Client: An isoleucine sits between two cysteines in a loop of my target, a bacterial hybrid cluster protein-associated redox disulfide domain-containing protein. I have a minibinder designed to cover that spot.

The target sequence is: MTQTQITRTTKIEKLIEIKEDAVAFLFEHNIRCIRCGEPIWDTIEEAARKKDYNEAEIDALIVALNELP

The starting binder is: SRARRTLHEILYQLFKNAPKKSPKDLDEMVDDLRPENKLTLTQVMIEVLRKLIKEAKGDQKRVRHFRRLLATAERRKREVEAAIKAAQ

Here is the predicted structure of the unmutated complex.
């Protein structure tokens, strides 16, 4: 079993494989995983910046994502 | 196929762990898409919601919630199908 650390450059596609609750968590934070009928291929920071997250908020988001079960 | 599988997983996680977001968020995911992408999205939503209804058996509140979303998805699918046919 590999301990996988989520970083701000982790792609959302990879994130959802690591954390089963990540999609609902991102949705609660107004970060979309789908656009135009296709998955968003962004990294976490790219998607968060589209929603006006600043760098400190992105850091906090990453900490919270890593704490998800 | 990869895009569809990823879409299925995203929608499954979203609806399974559903936040208290309004149906407006679902409409945004569907309303601004090309017809073929809208059809694919609604088809996957229906598959996911039917799966979640089966899994939520015994939890009437969750079943009722998923049925409401399923009815919306089925209506959207019929609208998309009609739009595609009208454009031919």
């Amino acid at each position: 079993m590999t301990q996988t650390q989520i970083t701000r450059t982790t792609k959302i596609e990879k994130l959802i494989e690591i954390k089963e609750d990540a999609v609902a968590f991102l949705f609660e934070h107004n970060i979309r995983c789908i656009r135009c009928g296709e998955p968003i291929w962004d990294t976490i920071e790219e998607a968060a910046r589209k929603k006006d997250y600043n760098e400190a908020e992105i850091d906090a988001l990453i900490v919270a994502l890593n704490e998800l079960p | 196929s990869r895009a569809r599988r990823t879409l299925h997983e995203i929608l499954y996680q979203l609806f399974k762990n559903a936040p208290k977001k309004s149906p407006k968020d679902l409409d945004e995911m569907v309303d601004d898409l090309r017809p073929e992408n809208k059809l694919t999205l609604t088809q996957v939503m229906i598959e996911v919601l039917r799966k979640l209804i089966k899994e939520a058996k015994g939890d009437q509140k969750r079943v009722r919630h998923f049925r409401r979303l399923l009815a919306t998805a089925e209506r959207r699918k019929r609208e998309v199908e009609a739009a595609i046919k009208a454009a031919q």

Consultant: That is the target's Ile34. The binder's first helix lies across it and the nearby helical residues Ile16, Val23 and Phe27. The structures here are computed, so every effect on binding is a prediction rather than a measurement.

Client: The binder's Leu14, in the first helix, rests against target Val23 and Phe27. Which way does L14A move binding?

Consultant: Downward: predicted binding deteriorates. No reliable bound arrangement emerges, and alanine is probably too short to cover those hydrophobic side chains. The starting sequence remains our working design, which changes only when a round improves on it.

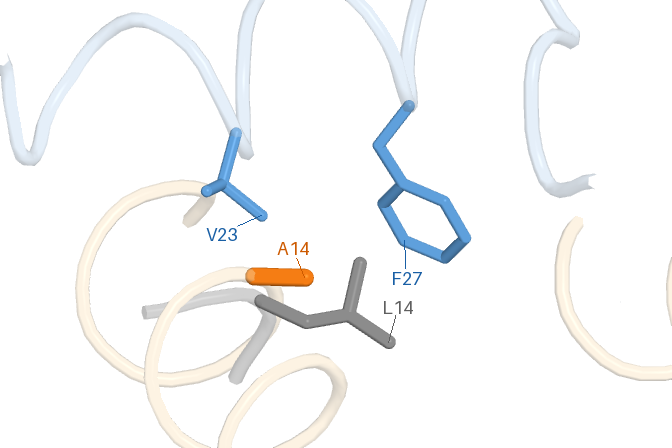
L14A beside target Val23 and Phe27, with the old side chain gray, the new one orange and target residues blue. Dashes in these pictures mark polar contacts in a single prediction; the text follows the consensus of the predictions, so the two can differ.

Client: On the same helix, Ile10 nestles among target Ile16, Val23, Cys33, Ile34 and Pro39. Is I10T a help, a hindrance or neither?

Consultant: A predicted hindrance. The variant cannot be placed with confidence. Threonine is branched like isoleucine, but smaller and polar, which likely suits this greasy pocket poorly.

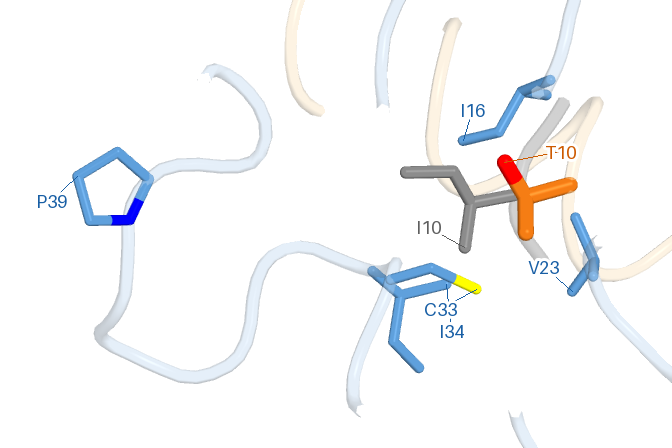
I10T among target Ile16, Val23, Cys33, Ile34 and Pro39.

Client: Lys20, in a binder loop, just grazes target Glu28. Would K20S bind any differently?

Consultant: Yes, far more strongly in the prediction, so it joins the working design. Ser20 makes no consistent target contact here, so the contacts don't explain the gain.

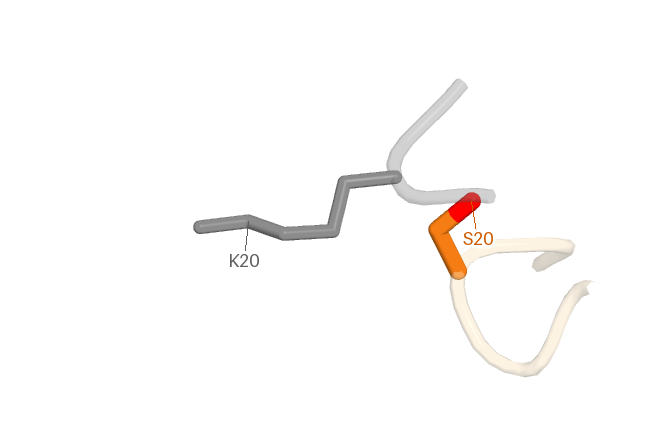
K20S, with no target residue near enough to be drawn.

Client: With Ser20 in place, binder Ile10 occupies the same pocket. Does I10T on this background bind more tightly than the working design?

Consultant: No; modelled binding is far weaker. Again there is no dependable complex, which suggests that the loop mutation does not relieve the need for hydrophobic filling here.

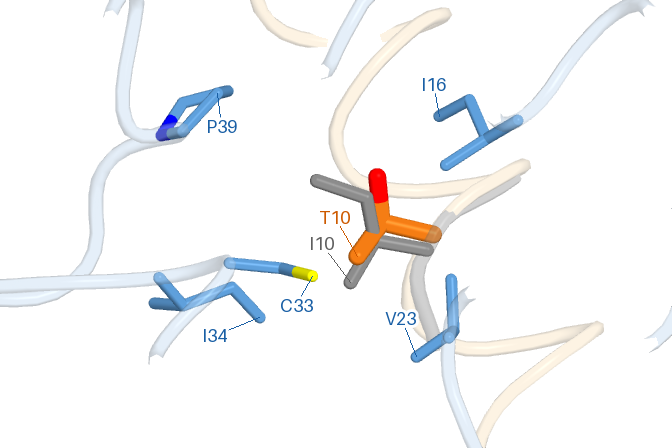
I10T laid onto the earlier design's pose, with target Ile16, Val23, Cys33, Ile34 and Pro39.

Client: Leu33, in the loop after the binder's second helix, lies against target Cys36 and Gly37. Is binding with L33E stronger or weaker?

Consultant: Much weaker, as computed, with no trustworthy placement. Glutamate may be costly to bury against the target's backbone, especially near its acidic Glu38.

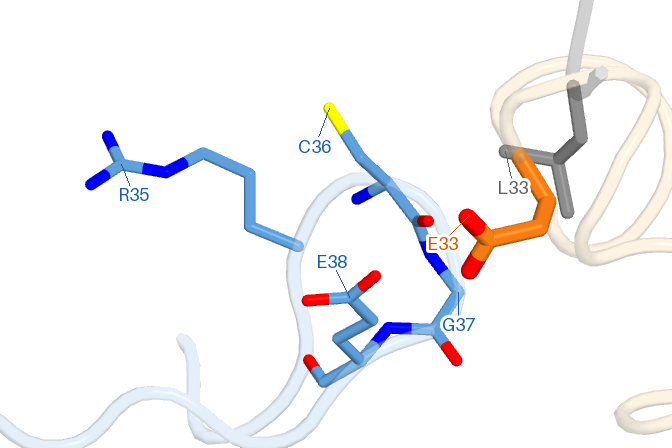
L33E laid onto the earlier design's pose, with target Arg35, Cys36, Gly37 and Glu38.

Client: L33A shortens that same leucine beside target Cys36 and Gly37. In which direction does binding go?

Consultant: Upward: predicted binding improves, and the working design now carries K20S+L33A. Ala33 only brushes those two residues, but binder Asp32 and Arg34 gain hydrogen bonds to the backbone of target Cys36, and binder Pro19 meets target Glu28. A smaller side chain probably lets the two loops settle together.

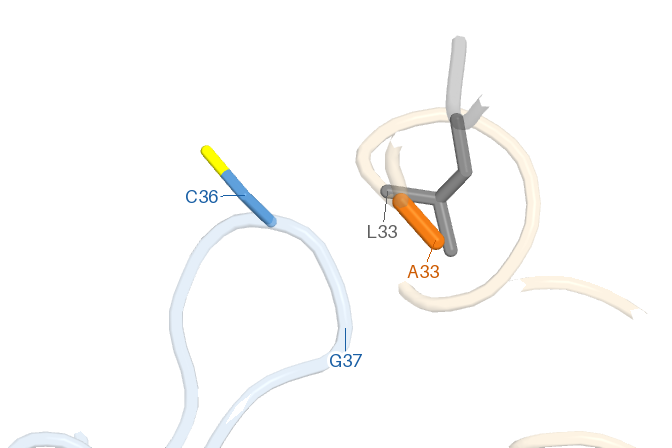
L33A beside target Cys36 and Gly37.

Client: Leu11, in the binder's first helix, leans on target Ile34. What is your verdict on L11K?

Consultant: A large hindrance, by the prediction. No convincing complex forms, plausibly because a charged group replaces part of the hydrophobic cover around Ile34.

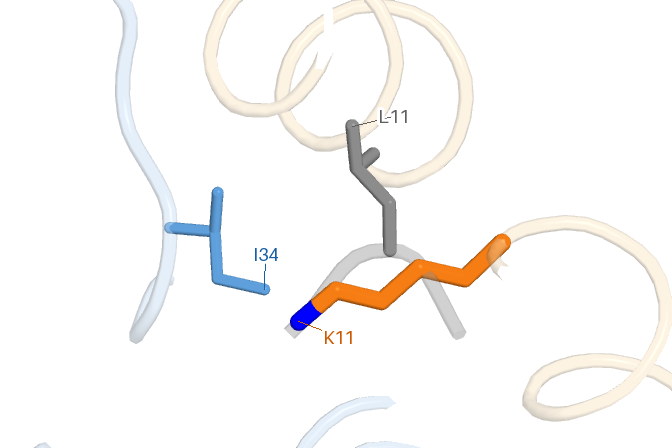
L11K beside target Ile34.

Client: Back to binder Ile10, between the target's helices and its cysteine loop. Would I10W change binding?

Consultant: Yes, it is expected to bind far more weakly, and its placement is uncertain. Tryptophan is hydrophobic but probably too bulky for the space that isoleucine fills.

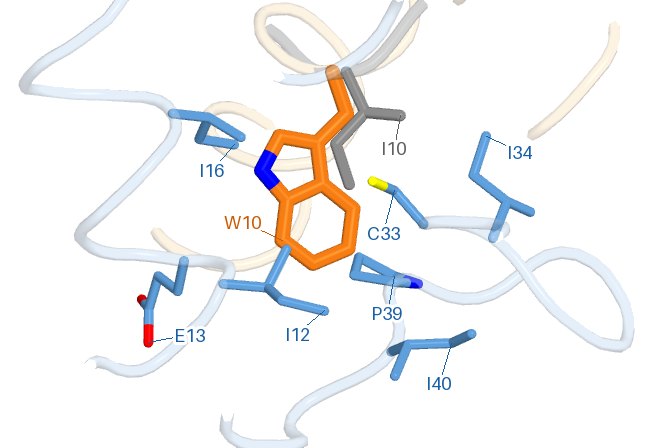
I10W laid onto the earlier design's pose, with target Ile12, Glu13, Ile16, Cys33, Ile34, Pro39 and Ile40.

Client: Ala3, early in the binder's first helix, touches target Trp41. Does A3R bind more tightly?

Consultant: No, predicted binding is essentially unchanged, so Ala3 stays. Arginine keeps the Trp41 contact and forms a salt bridge with target Glu38, but binder Arg34 loses its own bridge to that residue. Binder Met29 also gains contact with target Ile34 as Leu11 loses it. These exchanges may simply cancel.

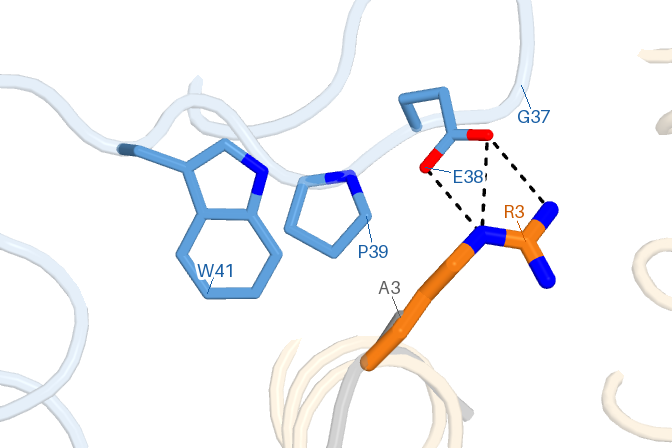
A3R with target Gly37, Glu38, Pro39 and Trp41.

Client: Binder Ala33 sits lightly against target Cys36 and Gly37. Which word fits A33Y, stronger or weaker?

Consultant: Weaker, by a wide predicted margin, with no reliable docked structure. The ring likely crowds the target loop. That fits alanine outperforming leucine, glutamate and tyrosine at this position.

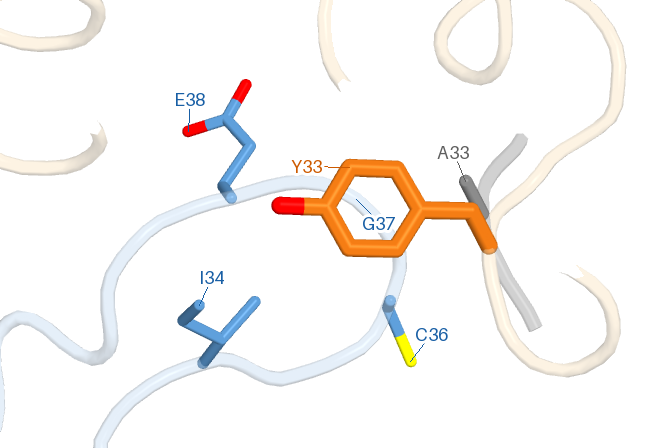
A33Y with target Ile34, Cys36, Gly37 and Glu38.

Client: Next along the binder loop, Arg34 rests on target Cys36, shares a backbone hydrogen bond with it, and forms a salt bridge with target Glu38. Which way does R34V shift binding?

Consultant: Neither way, as modelled, so arginine stays. Valine keeps the backbone bond, while the packing and salt bridge go, as does binder Gln13's bond to the backbone of target Ala22. The arginine side chain seems dispensable.

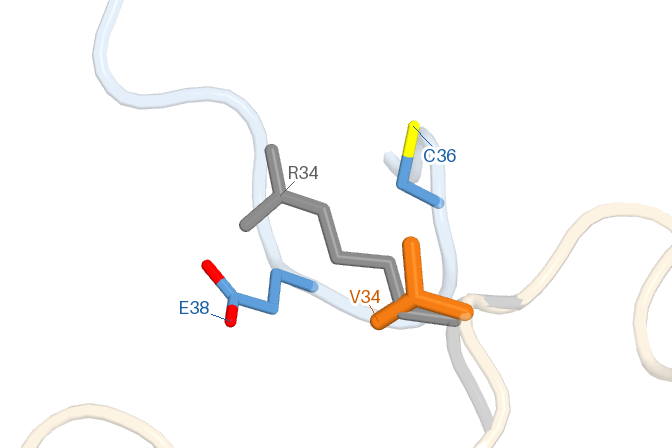
R34V beside target Cys36 and Glu38.

Client: Asn37, in the binder's third helix, hydrogen-bonds to the target's Cys36 backbone and to Glu38, and lies against Gly37 and Glu38. Does N37E help, hinder or do neither?

Consultant: It hinders predicted binding. The new glutamate still touches target Glu38, but replaces hydrogen bonds with likely repulsion between negative charges. Contacts shift elsewhere too: binder Asp32 loses its bond to target Cys36, for example, while binder Glu28 gains a salt bridge with target Arg32.

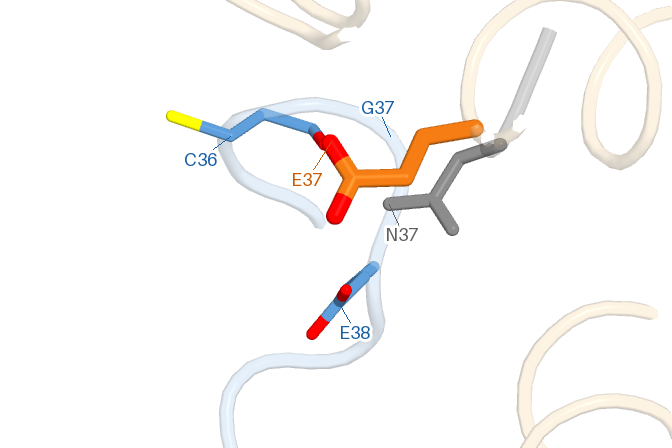
N37E with target Cys36, Gly37 and Glu38.

Client: In the working design's second helix, Asp32 hydrogen-bonds to the backbone of target Cys36. Would D32H bind any differently?

Consultant: No, essentially no differently in the prediction, and it is not kept. Histidine only skims Cys36, while binder Met29 replaces Leu11 against target Ile34. The lost hydrogen bond apparently contributes little overall.

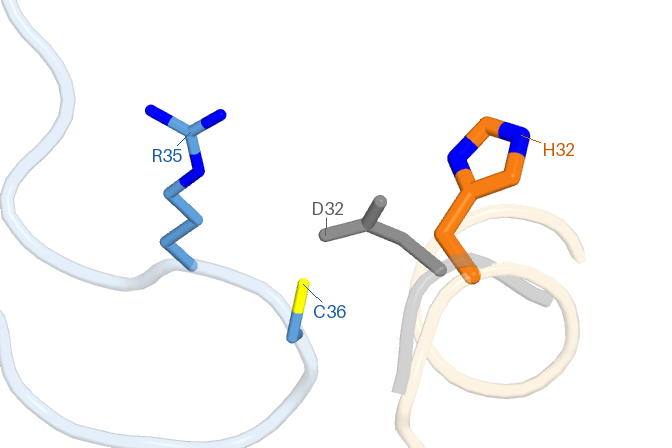
D32H beside target Arg35 and Cys36.

Client: D32E keeps the charge but lengthens the side chain making that bond to target Cys36. Is binding tighter?

Consultant: No, computed binding is about the same, so Asp32 remains. Glutamate also makes only glancing contact with Cys36. Together, these two rounds suggest that neither the charge nor the bond is essential.

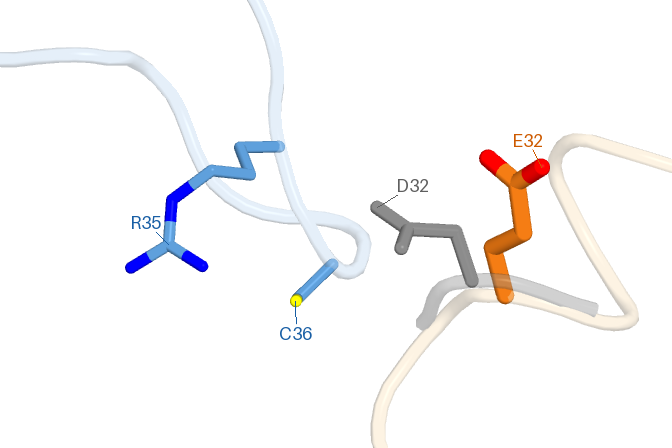
D32E beside target Arg35 and Cys36.

Client: Lys21, in the loop after the binder's first helix, scarcely reaches target Phe27 in the working design. Stronger or weaker with K21F?

Consultant: Far stronger, as predicted, and the working design becomes K20S+K21F+L33A. Phe21 settles against Phe27, probably burying exposed aromatic surface better than lysine can. Binder Ser20 now hydrogen-bonds to target Glu28, and binder Met29 meets target Ile34. The binder does give up Pro19's contact with Glu28 and Gln13's bond to target Ala22.

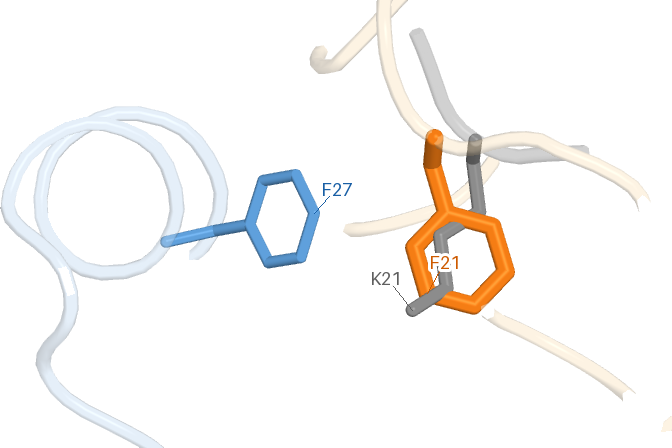
K21F beside target Phe27.

Client: Binder Leu14 still covers target Val23 and Phe27. Where does L14S send binding?

Consultant: Sharply downward, in the prediction. Serine hardly reaches Val23 and loses Phe27. As with alanine, a short side chain seems to leave this patch uncovered, even with binder Phe21 present.

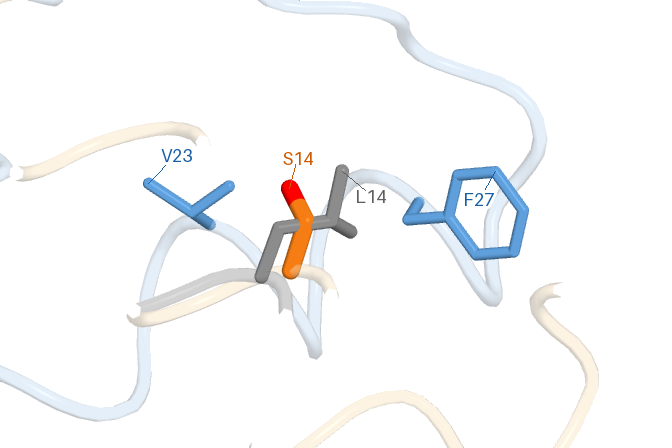
L14S beside target Val23 and Phe27.

Client: Binder Ile10 still contacts target Ile16, Val23, Cys33, Ile34 and Pro39. How do you judge I10A: help, hindrance or neither?

Consultant: A hindrance to modelled binding. Alanine retains only the Ile34 contact. Binder Arg2 also leaves target Trp41, while binder Gln13 gains a bond to the backbone of target Lys19. An underfilled pocket is the likely cost, consistent with isoleucine fitting better than threonine or tryptophan.

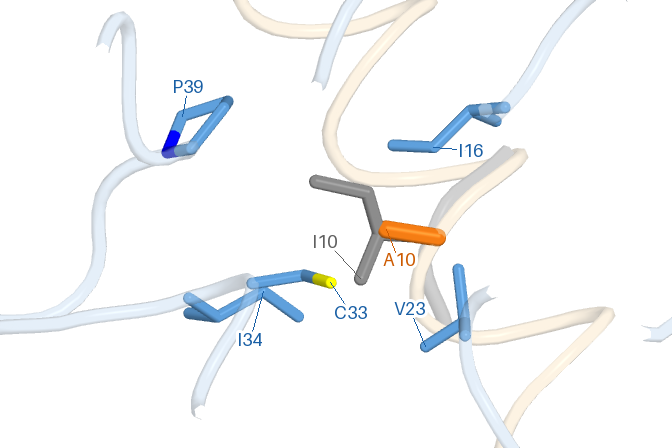
I10A among target Ile16, Val23, Cys33, Ile34 and Pro39.

Client: Binder Arg34 now has just its packing and backbone bond with target Cys36. Would R34Y make a difference?

Consultant: Essentially none to expected binding, so it is not carried forward. Tyrosine preserves both contacts. Since valine is tolerated too, this position probably works through its backbone.

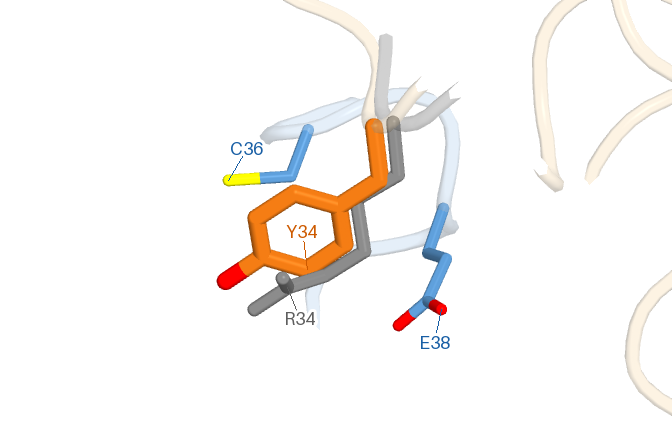
R34Y beside target Cys36 and Glu38.

Client: Gln13, in the binder's first helix, hydrogen-bonds to the backbone of target Ile16 and lies against target Glu20 and Val23. Does Q13I bind more tightly?

Consultant: No; predicted binding is much weaker. Isoleucine keeps the packing, but its side chain cannot hydrogen-bond, and binder Asn17 also loses its bond to the backbone of target Glu20. This edge of the hydrophobic patch seems to need polar partners for its exposed backbone.

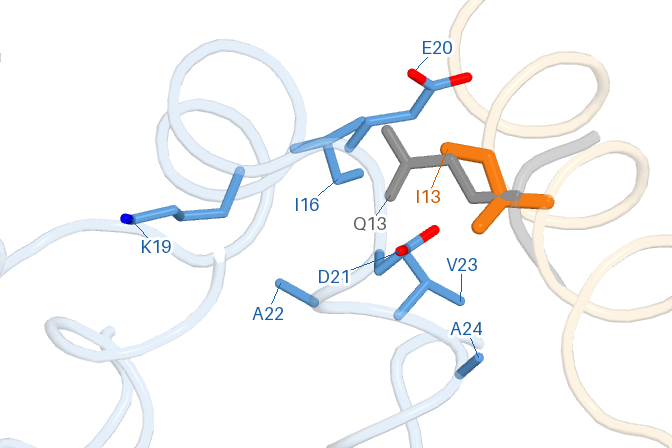
Q13I with target Ile16, Lys19, Glu20, Asp21, Ala22, Val23 and Ala24.

Client: Which design ranks highest overall?

Consultant: K20S+K21F+L33A, which has a confidently modelled interface and is predicted to bind far better than the start.

Its sequence is: SRARRTLHEILYQLFKNAPSFSPKDLDEMVDDARPENKLTLTQVMIEVLRKLIKEAKGDQKRVRHFRRLLATAERRKREVEAAIKAAQ

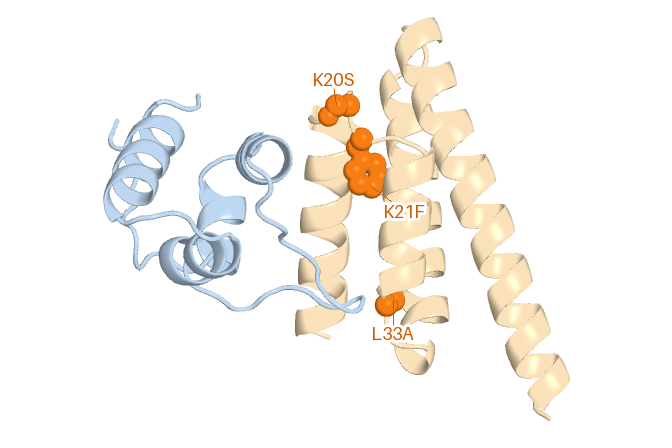
The whole final complex, with the target pale blue, the binder pale orange and the K20S+K21F+L33A side chains as orange spheres.

Client: So what does this target want from a binder?

Consultant: The predictions favor a well-fitted hydrophobic center. Binder Ile10 fills the pocket bounded by target Ile16, Val23, Cys33, Ile34 and Pro39. Binder Leu11 covers target Ile34, Leu14 spans target Val23 and Phe27, and Phe21 adds an aromatic partner for Phe27.

Around that center, they favor neutral hydrogen-bonding side chains that meet the target's backbone, notably binder Gln13 and Asn37. They also favor a small residue at binder position 33, against the cysteine loop, and serine over lysine at 20, for reasons that remain unclear. Binder positions 3, 32 and 34 tolerate the substitutions tried.

On the binder, the predictions argue against shrinking residue 10 or 14, putting a large ring at 10 or 33, introducing lysine at 11, making 13 hydrophobic, or placing an acid at 33 or 37, near the target's Glu38.